The nanobody described here covers a helical surface of FliS, a flagellar secretion chaperone from Bacillales, where leucine, isoleucine and phenylalanine side chains lie among polar and charged ones. Every structure and binding outcome below is computed, and none has been measured.

The target sequence is: MGARTSAAAYQQNAFQTASPGELTLMLYNGCLKFIRLSVNAVEKNDYEAKNINVTKAQKIIRELMVTLRVENETTQQMLQLYDFAYDALVRANINNDVNALEEAASIITDFRDTWKEVIMIDRKQRHGSGVNR

The starting nanobody is: EVQLVESGGGVVQPGRSLRLSCAASGFSRSKRLRHWVRQAPGKGLEWIGWIYSSRLKNYNPSLKSLVTISRDDSTNTLYLQMNSLRAEDTAIYYCARGLLLASSIEFGYWGKGTLVTVSS

Structure prediction before any mutation:
């Protein structure tokens, strides 16, 4: 397990292109992008663009929910929060409700920020061999 | 950085009710989700519940009938209402912020606590 973080793996390994944590971070950022585009579309009364972008955000949340392995109280909490964000996007789409869009964005922002902290700590622990002393 | 300050603790008699407060100061990107936890003398941490909004909250099943968590967004204050207090509810009560409780505790995203002593 510890050998996977060696400096040699950094240079030539496919793991350098995107770690599982980095891929999840990209999903959160993508979801937030589509929510922002949806808010802009509602403000311009562009309901076709709103529907397209809300749908894209919903697909990302659905992927997060489907791939989440619910094993403990923490992952059950994560699922409940994802489900609530998905429902907020459904309500936003039906009612052109910017407040519901912001509600979903708030939840996804919390996930993104938490995931960044988790990734940073995991990197420091994996580099405990003195590579970056 | 967001600081959390618990208050409202003290000595109360069994059977009484008590409302604890947690005031949050400063700005935080993860300001929506909050937890209440407690630590009885000689025991580990016990999770009480979490709240994200009035419509999204959850409780420890063993405490659900005895506690209510609420928040006032205008004052950025979290509340814990405890009813029918018993001697075993004697503990230091803490609030914590952040999505994942274990990480919040590890990173110091919790207050100094307020002591509740249930004693006749």
């Amino acid at each position: 397990m510890g050998a996977r973080t060696s400096a040699a793996a950094y240079q030539q390994n496919a793991f350098q292109t995107a770690s599982p944590g980095e891929l999840t971070l990209m999903l959160y950022n993508g979801c937030l992008k589509f929510i922002r585009l949806s808010v802009n579309a509602v403000e311009k009364n562009d309901y076709e663009a709103k529907n397209i972008n809300v749908t894209k955000a919903q697909k990302i949340i659905r992927e997060l929910m489907v791939t989440l392995r619910v094993e403990n109280e923490t992952t059950q909490q994560m699922l409940q929060l994802y489900d609530f964000a998905y429902d907020a996007l459904v309500r936003a789409n039906i009612n052109n409700d910017v407040n519901a869009l912001e509600e979903a964005a708030s939840i996804i922002t919390d996930f993104r920020d938490t995931w960044k902290e988790v990734i940073m700590i995991d990197r420091k622990q994996r580099h405990g061999s003195g590579v970056n002393r | 950085e967001v600081q959390l300050v618990e208050s409202g603790g003290g000595v109360v008699q069994p059977g009484r009710s008590l409302r604890l407060s947690c005031a949050a100061s400063g700005f935080s990107r993860s300001k929506r989700l909050r937890h209440w936890v407690r630590q009885a003398p000689g025991k580990g941490l016990e999770w009480i519940g979490w709240i994200y909004s009035s419509r999204l909250k959850n409780y420890n099943p063993s405490l659900k009938s005895l506690v209510t968590i609420s928040r006032d967004d205008s004052t950025n204050t979290l509340y814990l209402q405890m009813n029918s207090l018993r001697a075993e509810d004697t503990a230091i009560y803490y609030c914590a912020r952040g999505l994942l409780l274990a990480s919040s505790i590890e990173f110091g995203y919790w207050g100094k606590g307020t002591l509740v002593t249930v004693s006749s």

Each chain is numbered sequentially, without an antibody numbering scheme. The starting design is the current lead, and each mutant is made from and compared with whichever design holds that place.

The first mutant, K31R with L99I and L101M, is predicted to bind more weakly. In the lead, CDR3 Leu99 rests against target Leu81, Phe111 and Thr114, and its backbone hydrogen-bonds to target Gln77. Binder Lys31 and Leu101 have no lasting contacts. The mutant cannot be placed reliably, so its new contacts are unknown.

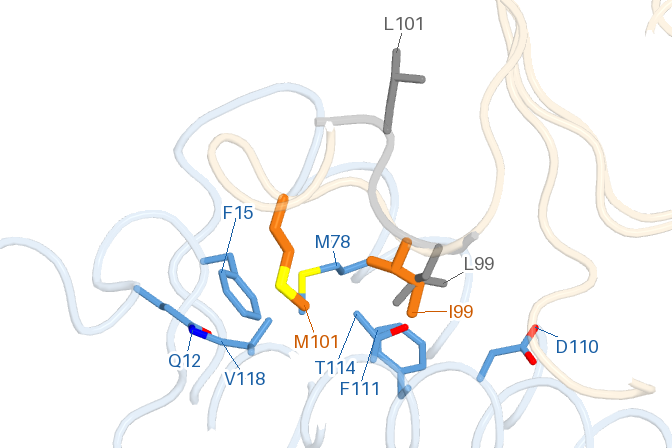
L99I and L101M are shown near target Met78, Phe111 and Thr114, with old side chains gray, new ones orange and target residues blue. Dashes in these pictures mark polar contacts in a single prediction; some don't hold up in repeat predictions, and the text doesn't count them.

Pairing R32Y with Y109K brings a large predicted loss. CDR1 Arg32 only grazes target Ser106 and Asp110, as CDR3 Tyr109 does target Glu117. Such light contacts do not explain why the mutant lacks a dependable pose.

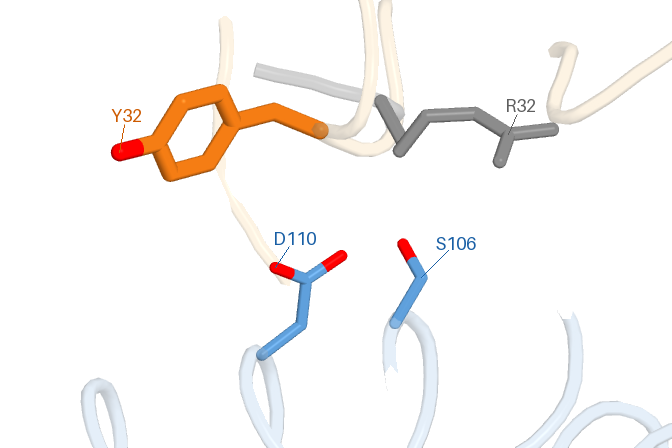
R32Y, laid onto the lead's pose, appears beside target Ser106 and Asp110.

N58Y with L99I is expected to hurt badly. CDR2 Asn58 merely brushes target Gln80, whereas binder Leu99 sits in the hydrophobic patch. No clear binding geometry emerges, and the two effects cannot be separated.

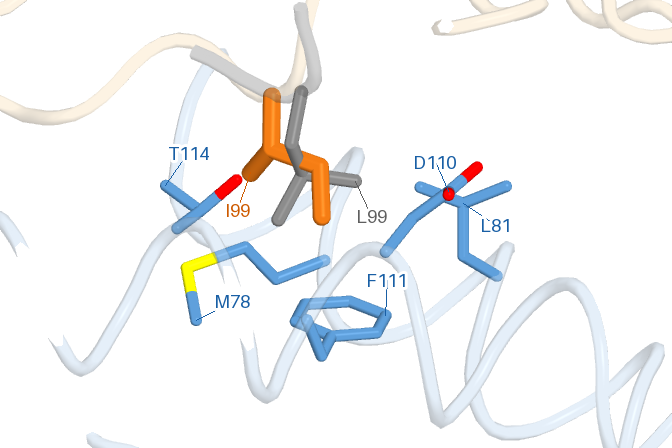
L99I is shown among target Leu81, Phe111 and Thr114.

The combination of L33I, L99I and L101M is predicted to impair binding severely. Binder Leu33, in CDR1, shares target Leu81 with binder Leu99. Isoleucine branches closer to the backbone than leucine, which might disturb their joint packing, though the modelled complex is too uncertain to show this.

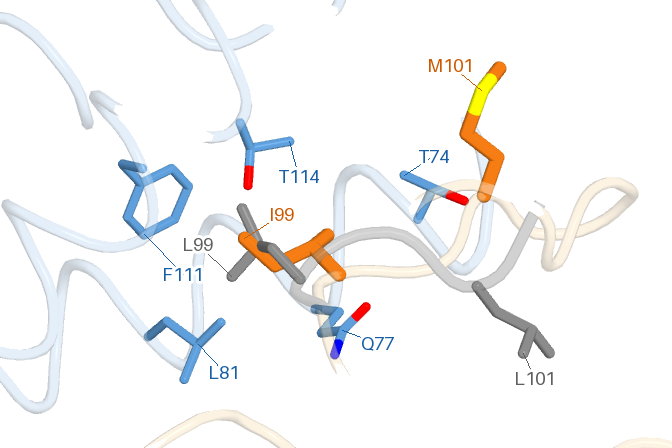
L99I and L101M are overlaid on the lead's pose near target Gln77, Leu81 and Phe111.

A mutant carrying W50F, R55Y and L99D is predicted to bind far more weakly. In the lead's CDR2, Trp50 lies against target Gln77 and Leu81, and Arg55 forms a salt bridge with target Glu103. Shrinking the ring, removing the positive charge or placing aspartate in a hydrophobic patch could each explain why no firm pose remains.

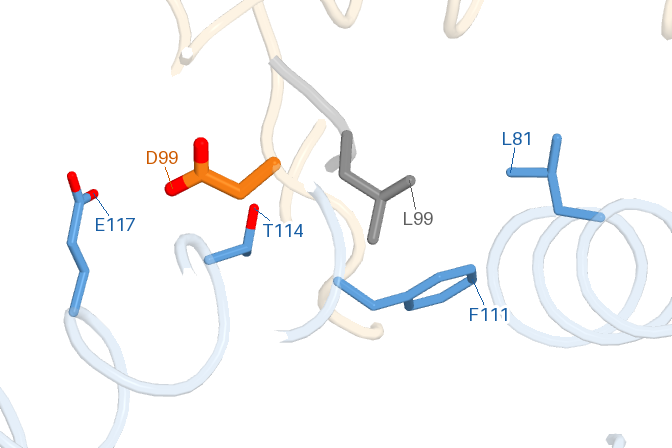
L99D is drawn with target Leu81, Phe111, Thr114 and Glu117.

S30H, F107Y and Y109K together give a steep predicted loss. CDR3 Phe107 leans on target Ile121, while binder Ser30 skims target Asp110 and Asp113 and binder Tyr109 skims target Glu117. The mutant's placement is unresolved, and these contacts single out no cause.

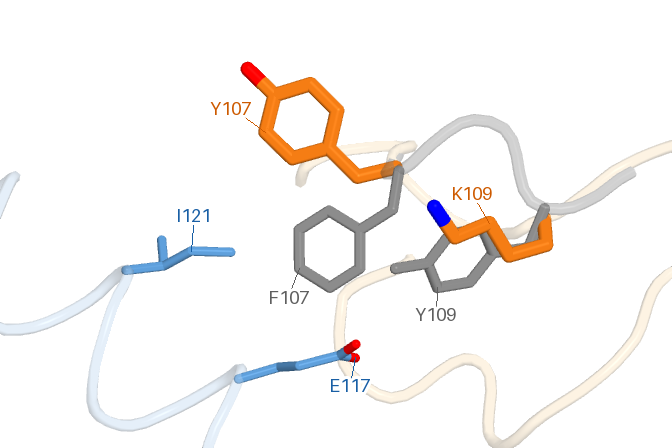
F107Y and Y109K are superposed on the lead's pose beside target Glu117 and Ile121.

Combining L33Y, L99S and Y109K is expected to hurt greatly. Two binder leucines that touch target Leu81 are replaced, one by a bulky ring and the other by a small polar group. Poorer hydrophobic packing is a plausible inference, with no reliable structure to confirm it.

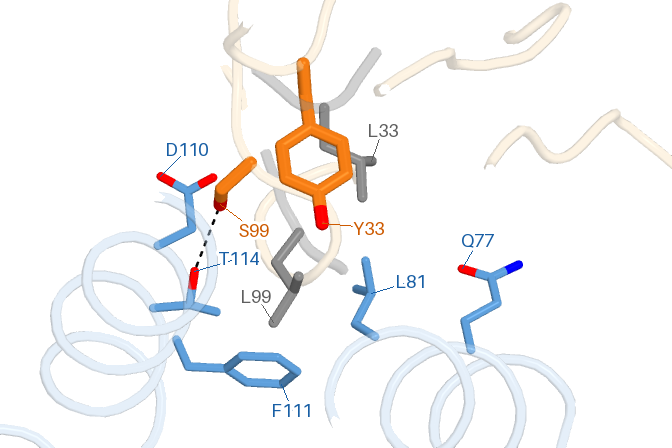
L99S and L33Y appear near target Gln77, Leu81 and Phe111.

With just L33I and L99I, the predicted loss is again large. The same packing around target Leu81 is at stake, and the pose is again uncertain. L101M is therefore not needed for the loss seen when it accompanies this pair.

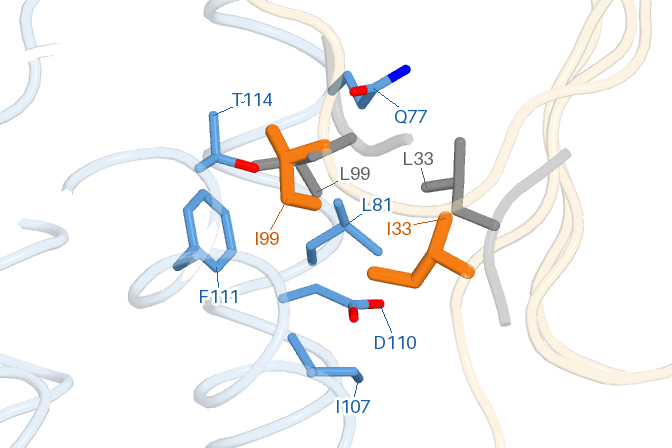
L99I and L33I are shown with target Leu81, Ile107 and Phe111.

R29K with L33I leaves predicted binding about unchanged. Binder Ile33 keeps the contact with target Leu81, while binder Lys29 gives up arginine's faint touch on target Asp110. The pose shifts, costing binder Tyr52 its hydrogen bond to the target Ile107 backbone and binder Arg55 its salt bridge. Isoleucine can thus be tolerated at position 33, but the starting design remains the current lead.

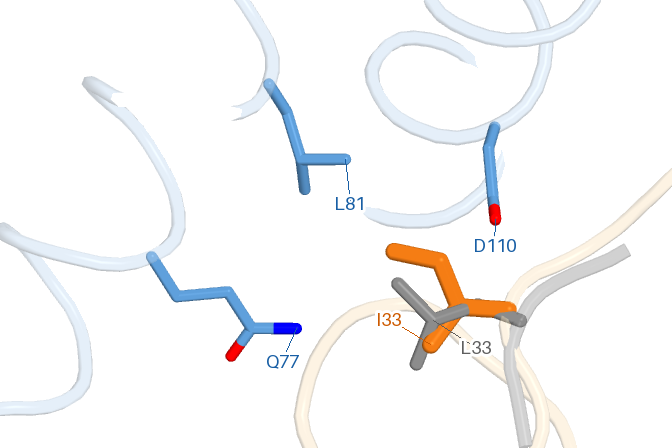
L33I is drawn beside target Gln77, Leu81 and Asp110.

R34M, S104D and E106G are together predicted to impair binding sharply. In the lead, CDR1 Arg34 and CDR3 Ser104 and Glu106 make no persistent contact with the target, so the interface does not explain why the mutant has no trustworthy pose. An effect on the shape of the binder's own loops is possible.

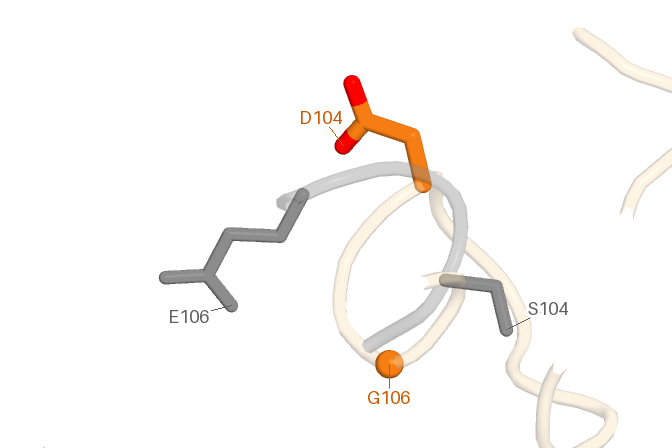
E106G and S104D are laid onto the lead's pose, with no target residue near enough to be drawn.

The mutant with K31R, Y52F and S53N is predicted to bind more tightly. CDR2 Tyr52 hydrogen-bonds to target Ser106, Asp110 and the Ile107 backbone; Phe52, lacking the hydroxyl, instead nestles against target Phe84, Glu103, Ser106 and Ile107. Binder Arg31 and Asn53 make only glancing contacts, but in the shifted pose binder Arg32 forms salt bridges with target Asp110 and Asp113. The new packing and charge pairing may outweigh the lost hydrogen bonds. All three mutations pass into the current lead.

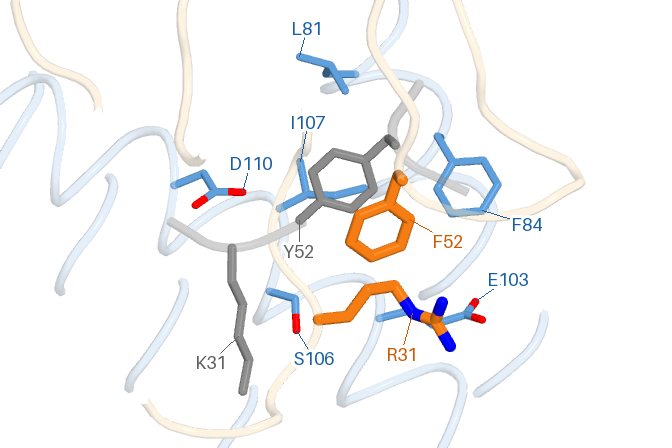
Y52F and K31R are shown with target Phe84, Glu103, Ser106 and Ile107.

Adding R32P and F107I produces a large predicted loss. Proline cannot make the salt bridges of binder Arg32 and may distort CDR1, while isoleucine replaces a ring that now spans target Glu117, Val118 and Ile121. Either mutation could be responsible, and the complex is too uncertain to tell.

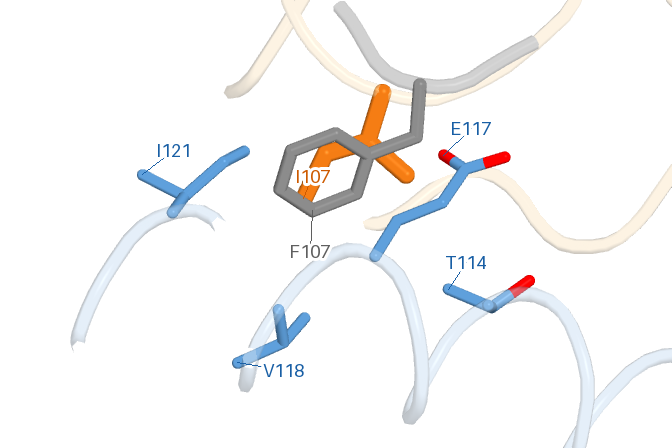
F107I appears beside target Thr114, Glu117, Val118 and Ile121.

L56G, L99I and A102G together are predicted to improve binding. Binder Leu56 rests on target Gln80 and Phe84, whereas Gly56 only grazes Phe84. Binder Ile99 keeps the leucine's present partners, target Asp110, Phe111 and Thr114, and binder Gly102 brushes target Thr74 as alanine does. The pose moves again: binder Arg31 takes over both salt bridges from Arg32, and the backbone of binder Ser30 hydrogen-bonds to target Ser106. Every earlier mutant containing L99I shows a predicted loss, so the altered pose or the flexible glycines may be what accommodates it here. This mutant becomes the current lead.

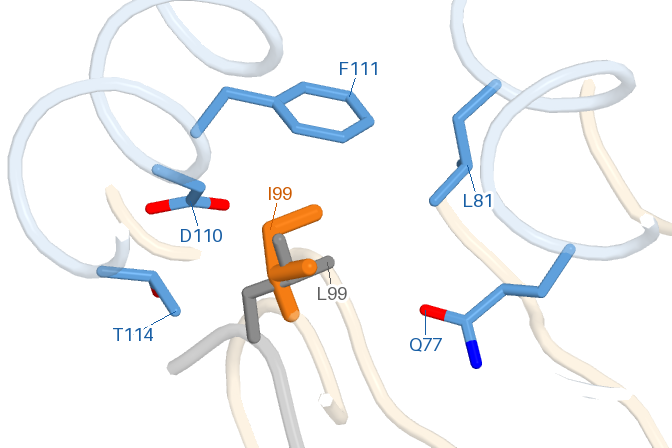
L99I is shown among target Leu81, Asp110, Phe111 and Thr114.

L101M with F107K yields a predicted gain. In the lead, CDR3 Leu101 lies against target Thr114, Trp115 and Val118; the longer, unbranched methionine keeps these and also reaches target Met78 and Phe111. Binder Lys107 gives up the phenylalanine's contacts with target Glu117 and Ile121, while binder Leu33 gains one with target Ile107. Fuller coverage of the hydrophobic patch is a likely reason, although neither mutation is tested alone. Both join the current lead.

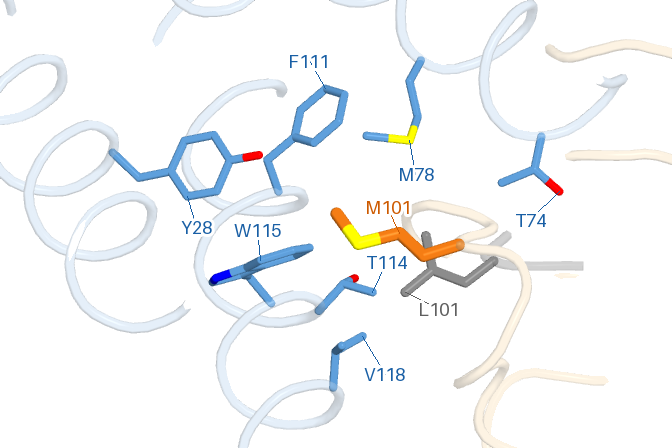
L101M is drawn with target Met78, Phe111, Thr114, Trp115 and Val118.

A mutant bearing L33F, W50S and E106R is expected to hurt binding severely. Binder Trp50 now hydrogen-bonds to target Gln80 and covers target Leu81 and Phe84, an area too large for serine. Phenylalanine may crowd the place of binder Leu33 against target Leu81 and Ile107. Replacing binder Glu106 might ease repulsion from target Glu117, but no reliable pose emerges to show it. The current lead is unchanged.

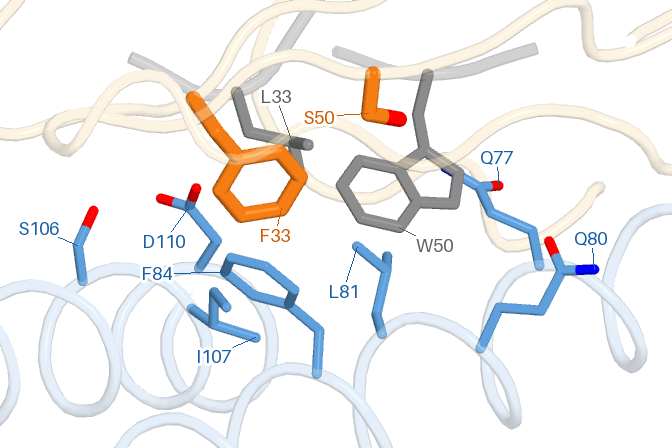
W50S and L33F appear near target Gln80, Leu81, Phe84 and Ile107.

The best design overall carries K31R, Y52F, S53N, L56G, L99I, L101M, A102G and F107K. It is predicted to bind far more tightly than the starting nanobody, and its interface is modelled with confidence.

Its sequence is: EVQLVESGGGVVQPGRSLRLSCAASGFSRSRRLRHWVRQAPGKGLEWIGWIFNSRGKNYNPSLKSLVTISRDDSTNTLYLQMNSLRAEDTAIYYCARGILMGSSIEKGYWGKGTLVTVSS

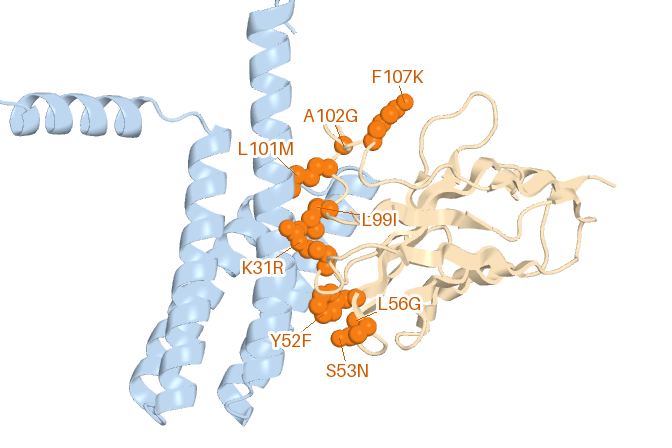
The whole final complex is shown with the target pale blue, the binder pale orange and the side chains that differ from the start as orange spheres.

On this face of FliS, the predictions favor a hydrophobic core bordered by charge pairs. In the binder, that means leucine or isoleucine at position 33 against target Leu81, tryptophan at 50 over target Gln80, Leu81 and Phe84, and phenylalanine at 52 against target Phe84 and Ile107. In CDR3 they favor an aliphatic side chain at 99 on target Phe111, with the choice of leucine or isoleucine depending on context, and, in the final pose, methionine at 101 reaching from target Met78 to Val118. At the rim, they favor an arginine at binder position 31 or 32 for target Asp110 and Asp113, and the best design keeps binder Arg55 for target Glu103. The mutations to avoid, though each is seen only in combination, are polar or charged side chains at 99, aromatic rings at 33, smaller residues at 50, and tyrosine or proline at 32.